# Varying a helical minibinder against SarZ

The target was SarZ, an HTH-type transcriptional regulator from Bacillota, and the binder was a 64-residue miniprotein.

Target sequence: MTTNLETMLNYFTQIRRYYANELNKRLKDINLSPNEISILILLSNNHFITTSSQLVVLLGVSKGLISRSIDALVKKELIECKRDSEDKRVVHLYLTDKADEVSKVLQLEIEKINTEILDDIPEERIKIMEETMIDIANAFKSKNDESEFK

Starting design: MRKVSPEKRAQAKEFPRILSEKLEATLRLAERGEAPDRDRAVKLLQLYINVATFLFFIYGIGDD

Predicted structure:
């Protein structure tokens, strides 16, 4: 039997993957795979994510797929790699200015997808879902938070 | 079109920062091979980032 945590994870993972697949299909001129799109979205929305190891954990996909996707993004000049000044084994990933233009194109298409899919859902229910997710996040923060030492 | 208060938007963006503080601990747990704790921690982090991504889809890409 799947737990509530696993059920929620499956639904939200499917939503993220759906968007990545739709963006790949609708924006063929960009020539980005669904996994490359997912990486760009994560990096753009979460500036604390800077390593391939973080992407492997957070996206739940193979190290090989992440590595190939990062190599492709570097070749397309959408990501650049910078070696950590203190630990030469650590490489940080940063979005380029060219990636900002791609992000704008992705944003416009995401809005079209939202209009097609979410138009029938009352705004009130979307707002309740958002507030619920924020409340859940805060509950996990207080239960597992050791960051009070900062 | 979705509208959210500046306070709730800032709080939603704070969630990924908290995840960053937990990532190294989660990776160390995974390396020790205590599967039940590792699996739950990884799934929790994955849920957090996918929820943040969903909120991003609703309210747009990037920082304000």
């Amino acid at each position: 039997m799947t737990t509530n945590l696993e059920t929620m994870l499956n639904y939200f993972t499917q939503i993220r993957r759906y968007y990545a697949n739709e963006l790949n299909k609708r924006l063929k001129d960009i020539n980005l795979s669904p996994n490359e799109i997912s990486i760009l979205i994560l990096l753009s929305n979460n500036h604390f994510i800077t390593t391939s190891s973080q992407l492997v954990v957070l996206l739940g996909v193979s190290k090989g797929l992440i590595s190939r996707s990062i190599d492709a993004l570097v070749k397309k000049e959408l990501i650049e790699c910078k070696r950590d000044s203190e630990d030469k084994r650590v490489v940080h990933l940063y979005l380029t200015d060219k990636a900002d233009e791609v992000s704008k194109v992705l944003q416009l298409e995401i809005e079209k997808i939202n209009t097609e899919i979410l138009d029938d859902i009352p705004e009130e229910r979307i707002k309740i879902m958002e507030e619920t997710m924020i409340d859940i996040a805060n509950a996990f923060k207080s239960k597992n938070d050791e960051s009070e030492f900062k | 079109m979705r509208k959210v208060s500046p306070e709730k938007r800032a709080q939603a963006k704070e969630f990924p920062r908290i995840l960053s503080e937990k990532l190294e601990a989660t990776l160390r747990l995974a390396e020790r091979g205590e599967a039940p704790d590792r699996d739950r921690a990884v799934k929790l982090l994955q849920l957090y980032i996918n929820v943040a991504t969903f909120l991003f889809f609703i309210y747009g890409i990037g920082d304000d």

All structures and binding effects described here were predicted by computer, and none was measured in a laboratory.

The binder lay against SarZ with two helices. Helix 1 reached from target Ala137 and Lys141 to target Phe48, Val57 and Leu58. Helix 2 ran along the target's N-terminal helix, mixing hydrophobic packing with hydrogen bonds and a salt bridge, and ended in aromatic residues that met target Tyr19, Ile41 and Glu130.

Each candidate was compared with the parent sequence, meaning the best design up to that point. Its mutations were carried forward only if it surpassed that parent.

## Phe15→Leu

Binder Phe15, in helix 1, rested against target Ala137. With leucine there, predicted affinity was lower. The candidate could not be placed reliably on SarZ, so its contacts were unknown, but leucine probably filled the space less well than the flat phenyl ring.

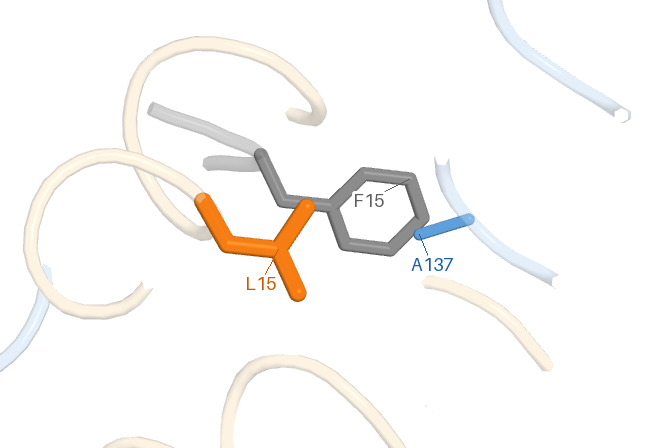
Phe15→Leu beside target Ala137, with the candidate overlaid on the parent's pose, the old side chain in gray, the new in orange and the target in blue. Here and below, any dashes link polar atoms that lie close in one sampled model; a bond that most other predictions lack is treated as absent in the text.

## Ile58→Asn

Near the end of helix 2, binder Ile58 only grazed target Asn114, Leu118 and Ile126. Asparagine lowered predicted affinity and left no dependable model of the complex. A polar amide may have been a poor match for these largely hydrophobic surroundings.

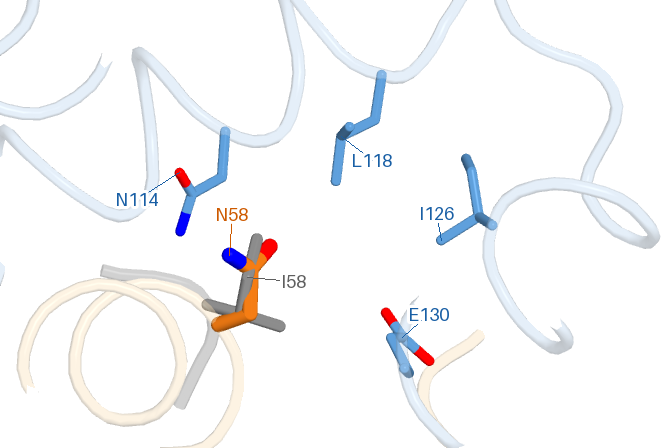
Ile58→Asn with target Asn114, Leu118, Ile126 and Glu130.

## Arg2→His/Glu14→Asp/Asn50→Met

Arg2, in the binder's opening loop, lay against target Ile126, and Glu14 in helix 1 brushed target Lys141. Asn50 in helix 2 touched target Phe12 and hydrogen-bonded to target Thr13 and Arg16.

Predicted affinity was lower for the triple mutant, whose placement was uncertain. Methionine could not have reproduced the amide's hydrogen bonds, a plausible cost, although any of the three mutations may have contributed.

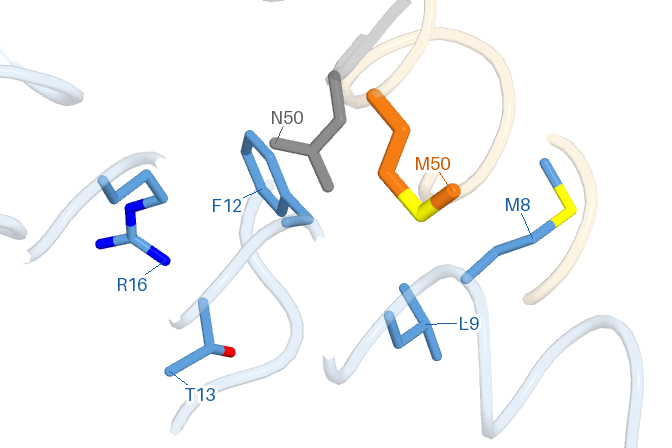
Asn50→Met with target Met8, Leu9, Phe12, Thr13 and Arg16.

## Lys43→His

From helix 2, binder Lys43 contacted target Leu9 and formed a salt bridge with target Glu6. The histidine candidate had lower predicted affinity, and no trustworthy pose emerged. Being shorter and mostly uncharged at neutral pH, histidine probably could not sustain the salt bridge.

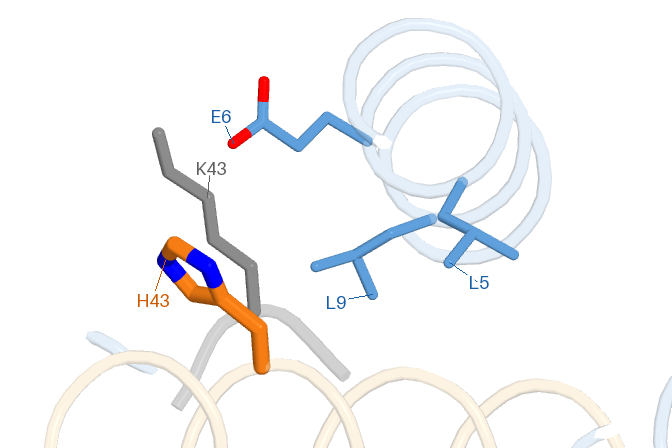
Lys43→His near target Leu5, Glu6 and Leu9.

## Ala12→Leu

Binder Ala12, in helix 1, had no consistent contact with SarZ. Predicted affinity was much higher with leucine, and this candidate became the parent sequence.

Leu12 nestled against target Met133 and Ile134, apparently covering a hydrophobic patch beyond alanine's reach. Among other shifts, binder Phe15 gained contact with target Phe140 and binder Arg2 formed a salt bridge with target Glu123, while binder Val51 lost contact with target Met133.

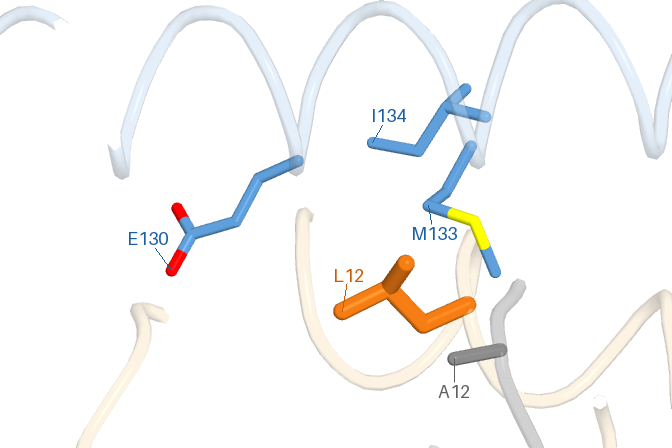
Ala12→Leu with target Glu130, Met133 and Ile134, the earlier binder overlaid on the new pose.

## Arg40→Phe/Gln46→Asn/Tyr59→Arg

All three positions lay in binder helix 2. Arg40 skimmed target Leu5, and Tyr59 hydrogen-bonded to target Glu130. Gln46 touched target Leu9 and Leu58 and hydrogen-bonded to the backbone of target Val57.

Together the mutations gave far lower predicted affinity, with no well-defined binding mode. Asparagine may have been too short to reach that backbone, but its effect could not be separated from the other two.

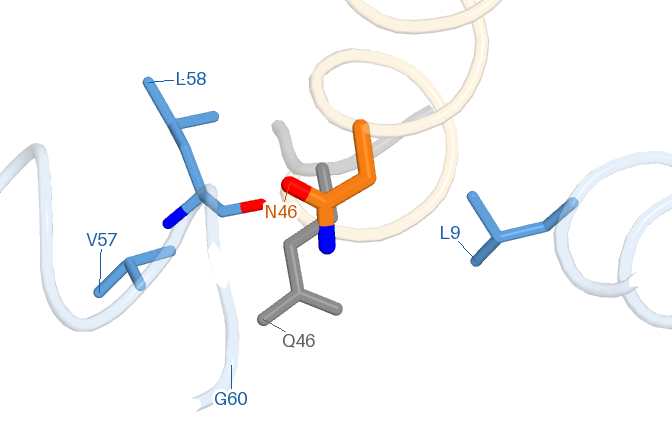
Gln46→Asn among target Leu9, Val57, Leu58 and Gly60.

## Leu12→Phe

This candidate put an aromatic ring where binder Leu12 met target Met133 and Ile134. Predicted affinity came out much lower, and the new contacts could not be established. The patch seemed to suit a medium aliphatic side chain, with phenylalanine too bulky or rigid.

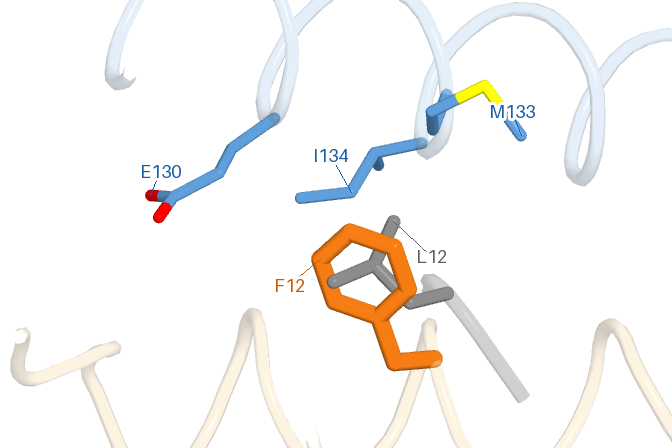
Leu12→Phe facing target Glu130, Met133 and Ile134.

## Phe15→Trp

In the parent sequence, binder Phe15 now touched both Ala137 and Phe140 of the target. Tryptophan made predicted affinity much lower and the pose unreliable. Since a smaller and a larger replacement had both fared poorly, the site probably favored phenylalanine's particular size and shape.

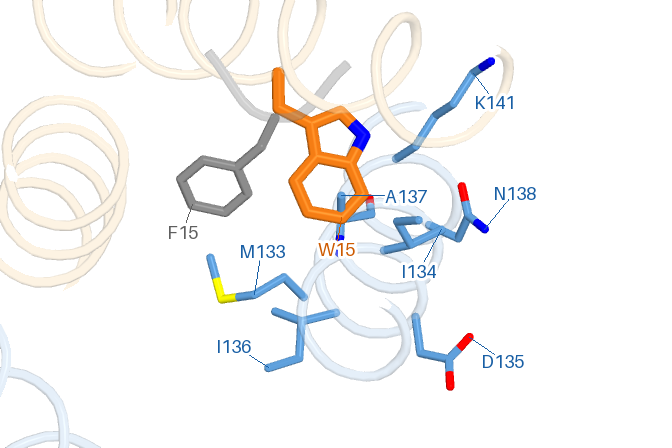
Phe15→Trp overlaid on the parent's pose, with target Met133 through Asn138 and Lys141.

## Leu12→Ile/Tyr48→Met/Asn50→Leu

Binder Leu12 sat on target Met133 and Ile134. In helix 2, Tyr48 leaned on target Phe140, while Asn50 touched target Phe12 and hydrogen-bonded to target Thr13 and Arg16.

The combination had far lower predicted affinity and yielded no convincing complex. Once again a nonpolar residue had replaced Asn50, possibly leaving its polar partners unsatisfied. Isoleucine's different branching or the loss of the tyrosine ring could also have mattered.

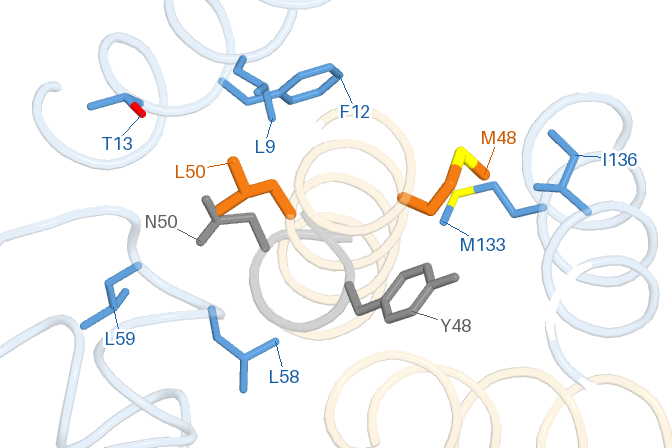
Asn50→Leu and Tyr48→Met with target Leu9, Phe12, Thr13, Leu58, Leu59, Met133 and Ile136.

## Leu55→Gly

Binder Leu55, in helix 2, lay against target Met133. With glycine, predicted affinity was much lower and the binder's position unresolved. Removing the side chain presumably cost hydrophobic packing, and glycine's flexibility may also have loosened the helix.

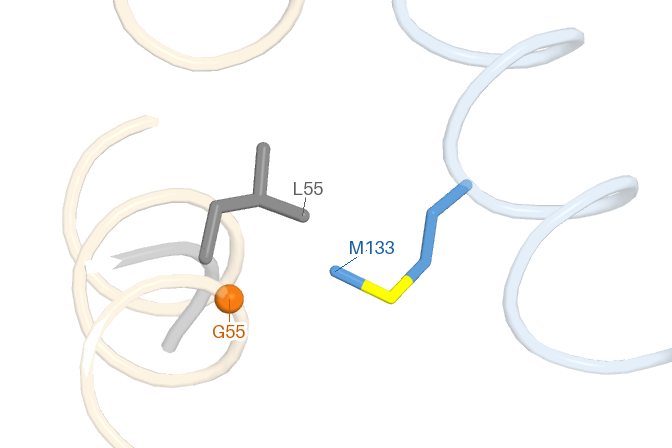
Leu55→Gly next to target Met133.

## Glu14→Arg

This mutation reversed the charge of binder Glu14, which lightly touched target Lys141 from helix 1. Much lower predicted affinity followed. There was no reliable structure to inspect, but repulsion between arginine and that lysine was a possible cause.

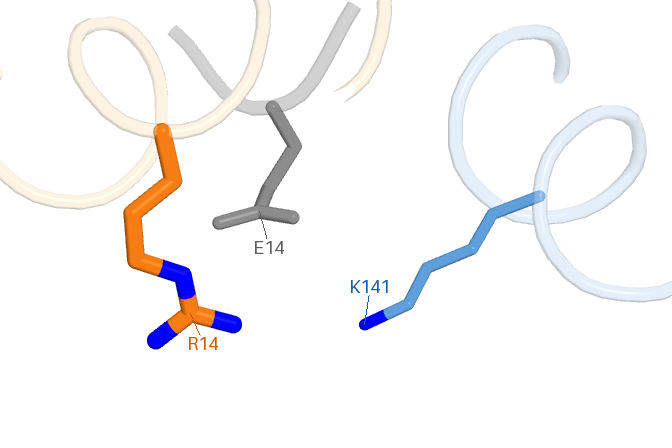
Glu14→Arg beside target Lys141.

## Pro16→His

Binder Pro16 sat within helix 1 and, in this parent, made no persistent target contact. Histidine gave much higher predicted affinity and joined Leu12 in the parent sequence.

His16 made no persistent contact either, so direct interactions did not explain the gain. Proline lacks the backbone NH used in helical hydrogen bonding, and replacing it may have let the helix settle better. Nearby, binder Phe15 gained contact with target Met133, binder Ile18 reached target Ala137, and binder Lys8 formed a salt bridge with target Glu131. Binder Lys8 and Leu12 both drew away from target Ile134.

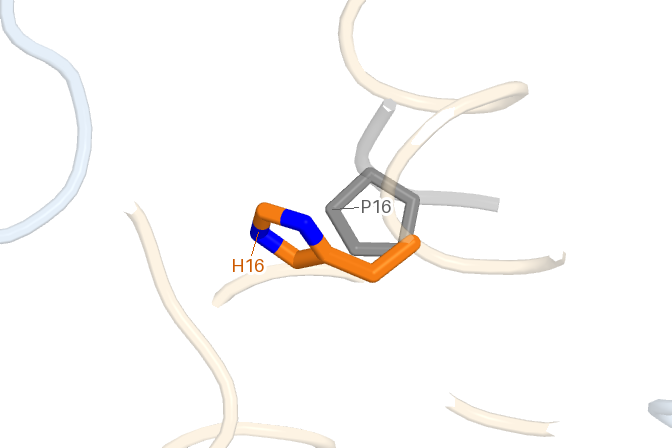
Pro16→His, with no target residue close enough to be drawn.

## Leu45→Ala

Binder Leu45, in helix 2, made only glancing contact with target Val57 and Leu58. Predicted affinity was about the same with alanine, so the parent sequence stood.

Ala45 still grazed target Leu58. Elsewhere, binder Leu27 gained contact with target Val57 and Leu58, while the salt bridge to target Glu131 disappeared. Either the original leucine contributed little or these shifts offset one another.

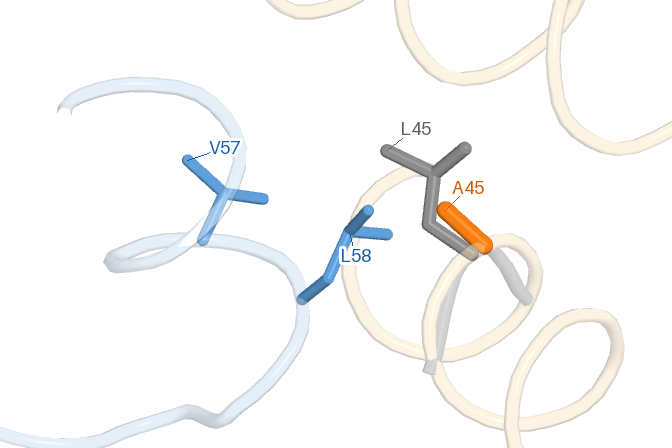
Leu45→Ala near target Val57 and Leu58.

## Lys43→Arg

Binder Lys43 still touched target Leu9 and paired with target Glu6. Arginine left predicted affinity essentially unchanged and was not adopted. It preserved both the packing and the salt bridge. Set beside the histidine result, this suggested that the position needed a long, positively charged side chain.

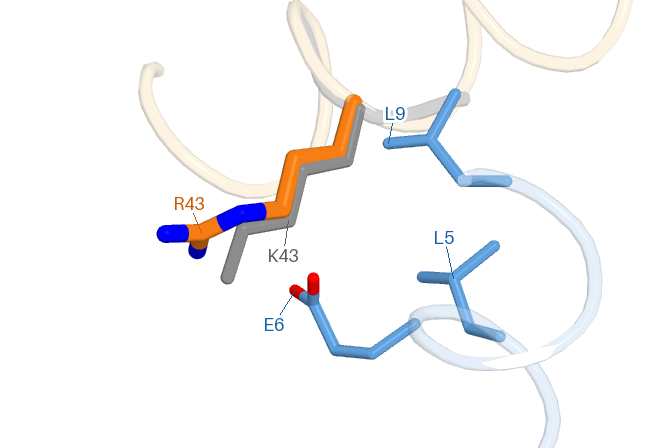
Lys43→Arg with target Leu5, Glu6 and Leu9.

## Leu45→Val

Here a shorter, branched residue replaced binder Leu45 at the fringe of target Val57 and Leu58. There was no appreciable change in predicted affinity, and the parent was kept. Val45 made firmer contact with target Leu58, but binder Leu27 lost contact with target Phe48. The position appeared tolerant of nonpolar residues of different sizes.

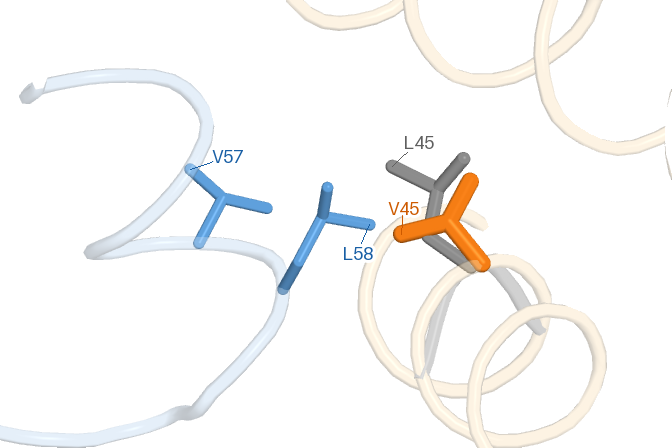
Leu45→Val beside target Val57 and Leu58.

## Leu23→Thr/Ala30→Ile/Leu45→Ala

In binder helix 1, Leu23 rested on target Phe48 and Ala30 had no regular target partner. Leu45 in helix 2 skimmed target Val57 and Leu58. Predicted affinity was higher with the three mutations, and all were kept.

Thr23 touched target Phe48 and Leu58, Ile30 brushed target Val57, and Ala45 brushed target Leu58. Binder Leu27 traded target Phe48 for Val57, and binder His16 gained a hydrogen bond to the backbone of target Asn45. Helix 1 may therefore have seated better. Because Leu45→Ala alone had been neutral, the gain probably required one or both helix 1 mutations, perhaps in concert with it.

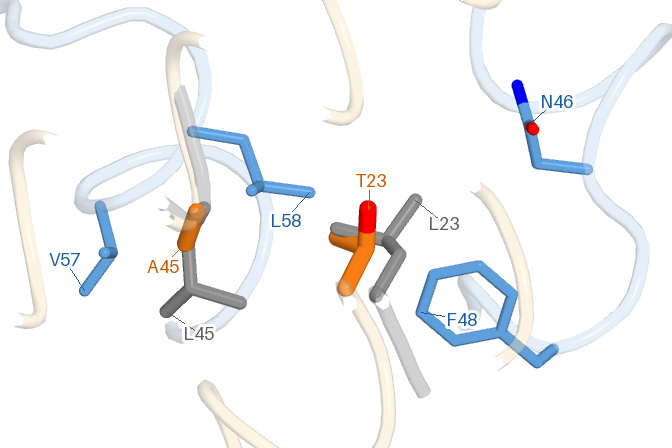
Leu23→Thr and Leu45→Ala with target Asn46, Phe48, Val57 and Leu58.

## The resulting design

The best design carried Ala12→Leu/Pro16→His/Leu23→Thr/Ala30→Ile/Leu45→Ala. Its predicted affinity was much higher than that of the starting design, and its interface was modelled with confidence.

Final sequence: MRKVSPEKRAQLKEFHRILSEKTEATLRLIERGEAPDRDRAVKLAQLYINVATFLFFIYGIGDD

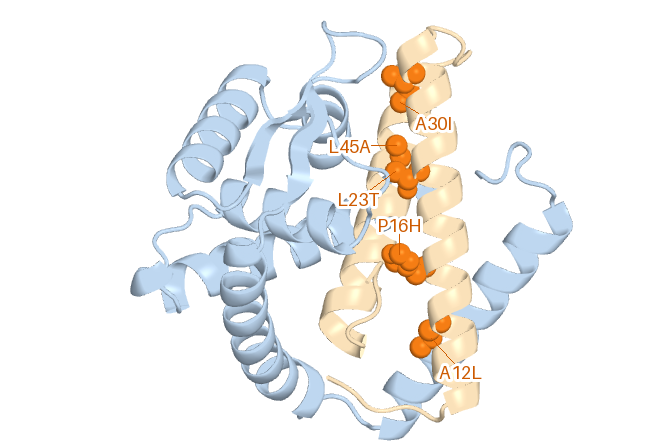
The final complex, with SarZ in pale blue, the binder in pale orange and side chains that differ from the start as orange spheres.

## What SarZ wants from a binder

Facing target Met133 to Phe140, the predictions favored closely fitted hydrophobic side chains: leucine at binder positions 12 and 55, and phenylalanine at 15. In helix 1 they also favored histidine over proline at 16, and they preferred Thr23 and Ile30 as a set with Ala45 of helix 2. On its own, binder position 45 accepted leucine, valine or alanine.

Along helix 2, the predictions favored lysine or arginine at 43, opposite target Glu6. The best model retained hydrogen bonds from binder Gln46, Asn50 and Tyr59, although these were changed only in combinations. Binder Leu47, Ile49, Phe54, Phe56 and Phe57 supplied further hydrophobic packing but were never varied.

The changes to avoid, as far as the predictions went, were an aromatic ring at binder position 12, a smaller or larger residue at 15, histidine at 43 and glycine at 55. Even lightly contacting positions mattered, with arginine disfavored at 14 and asparagine at 58.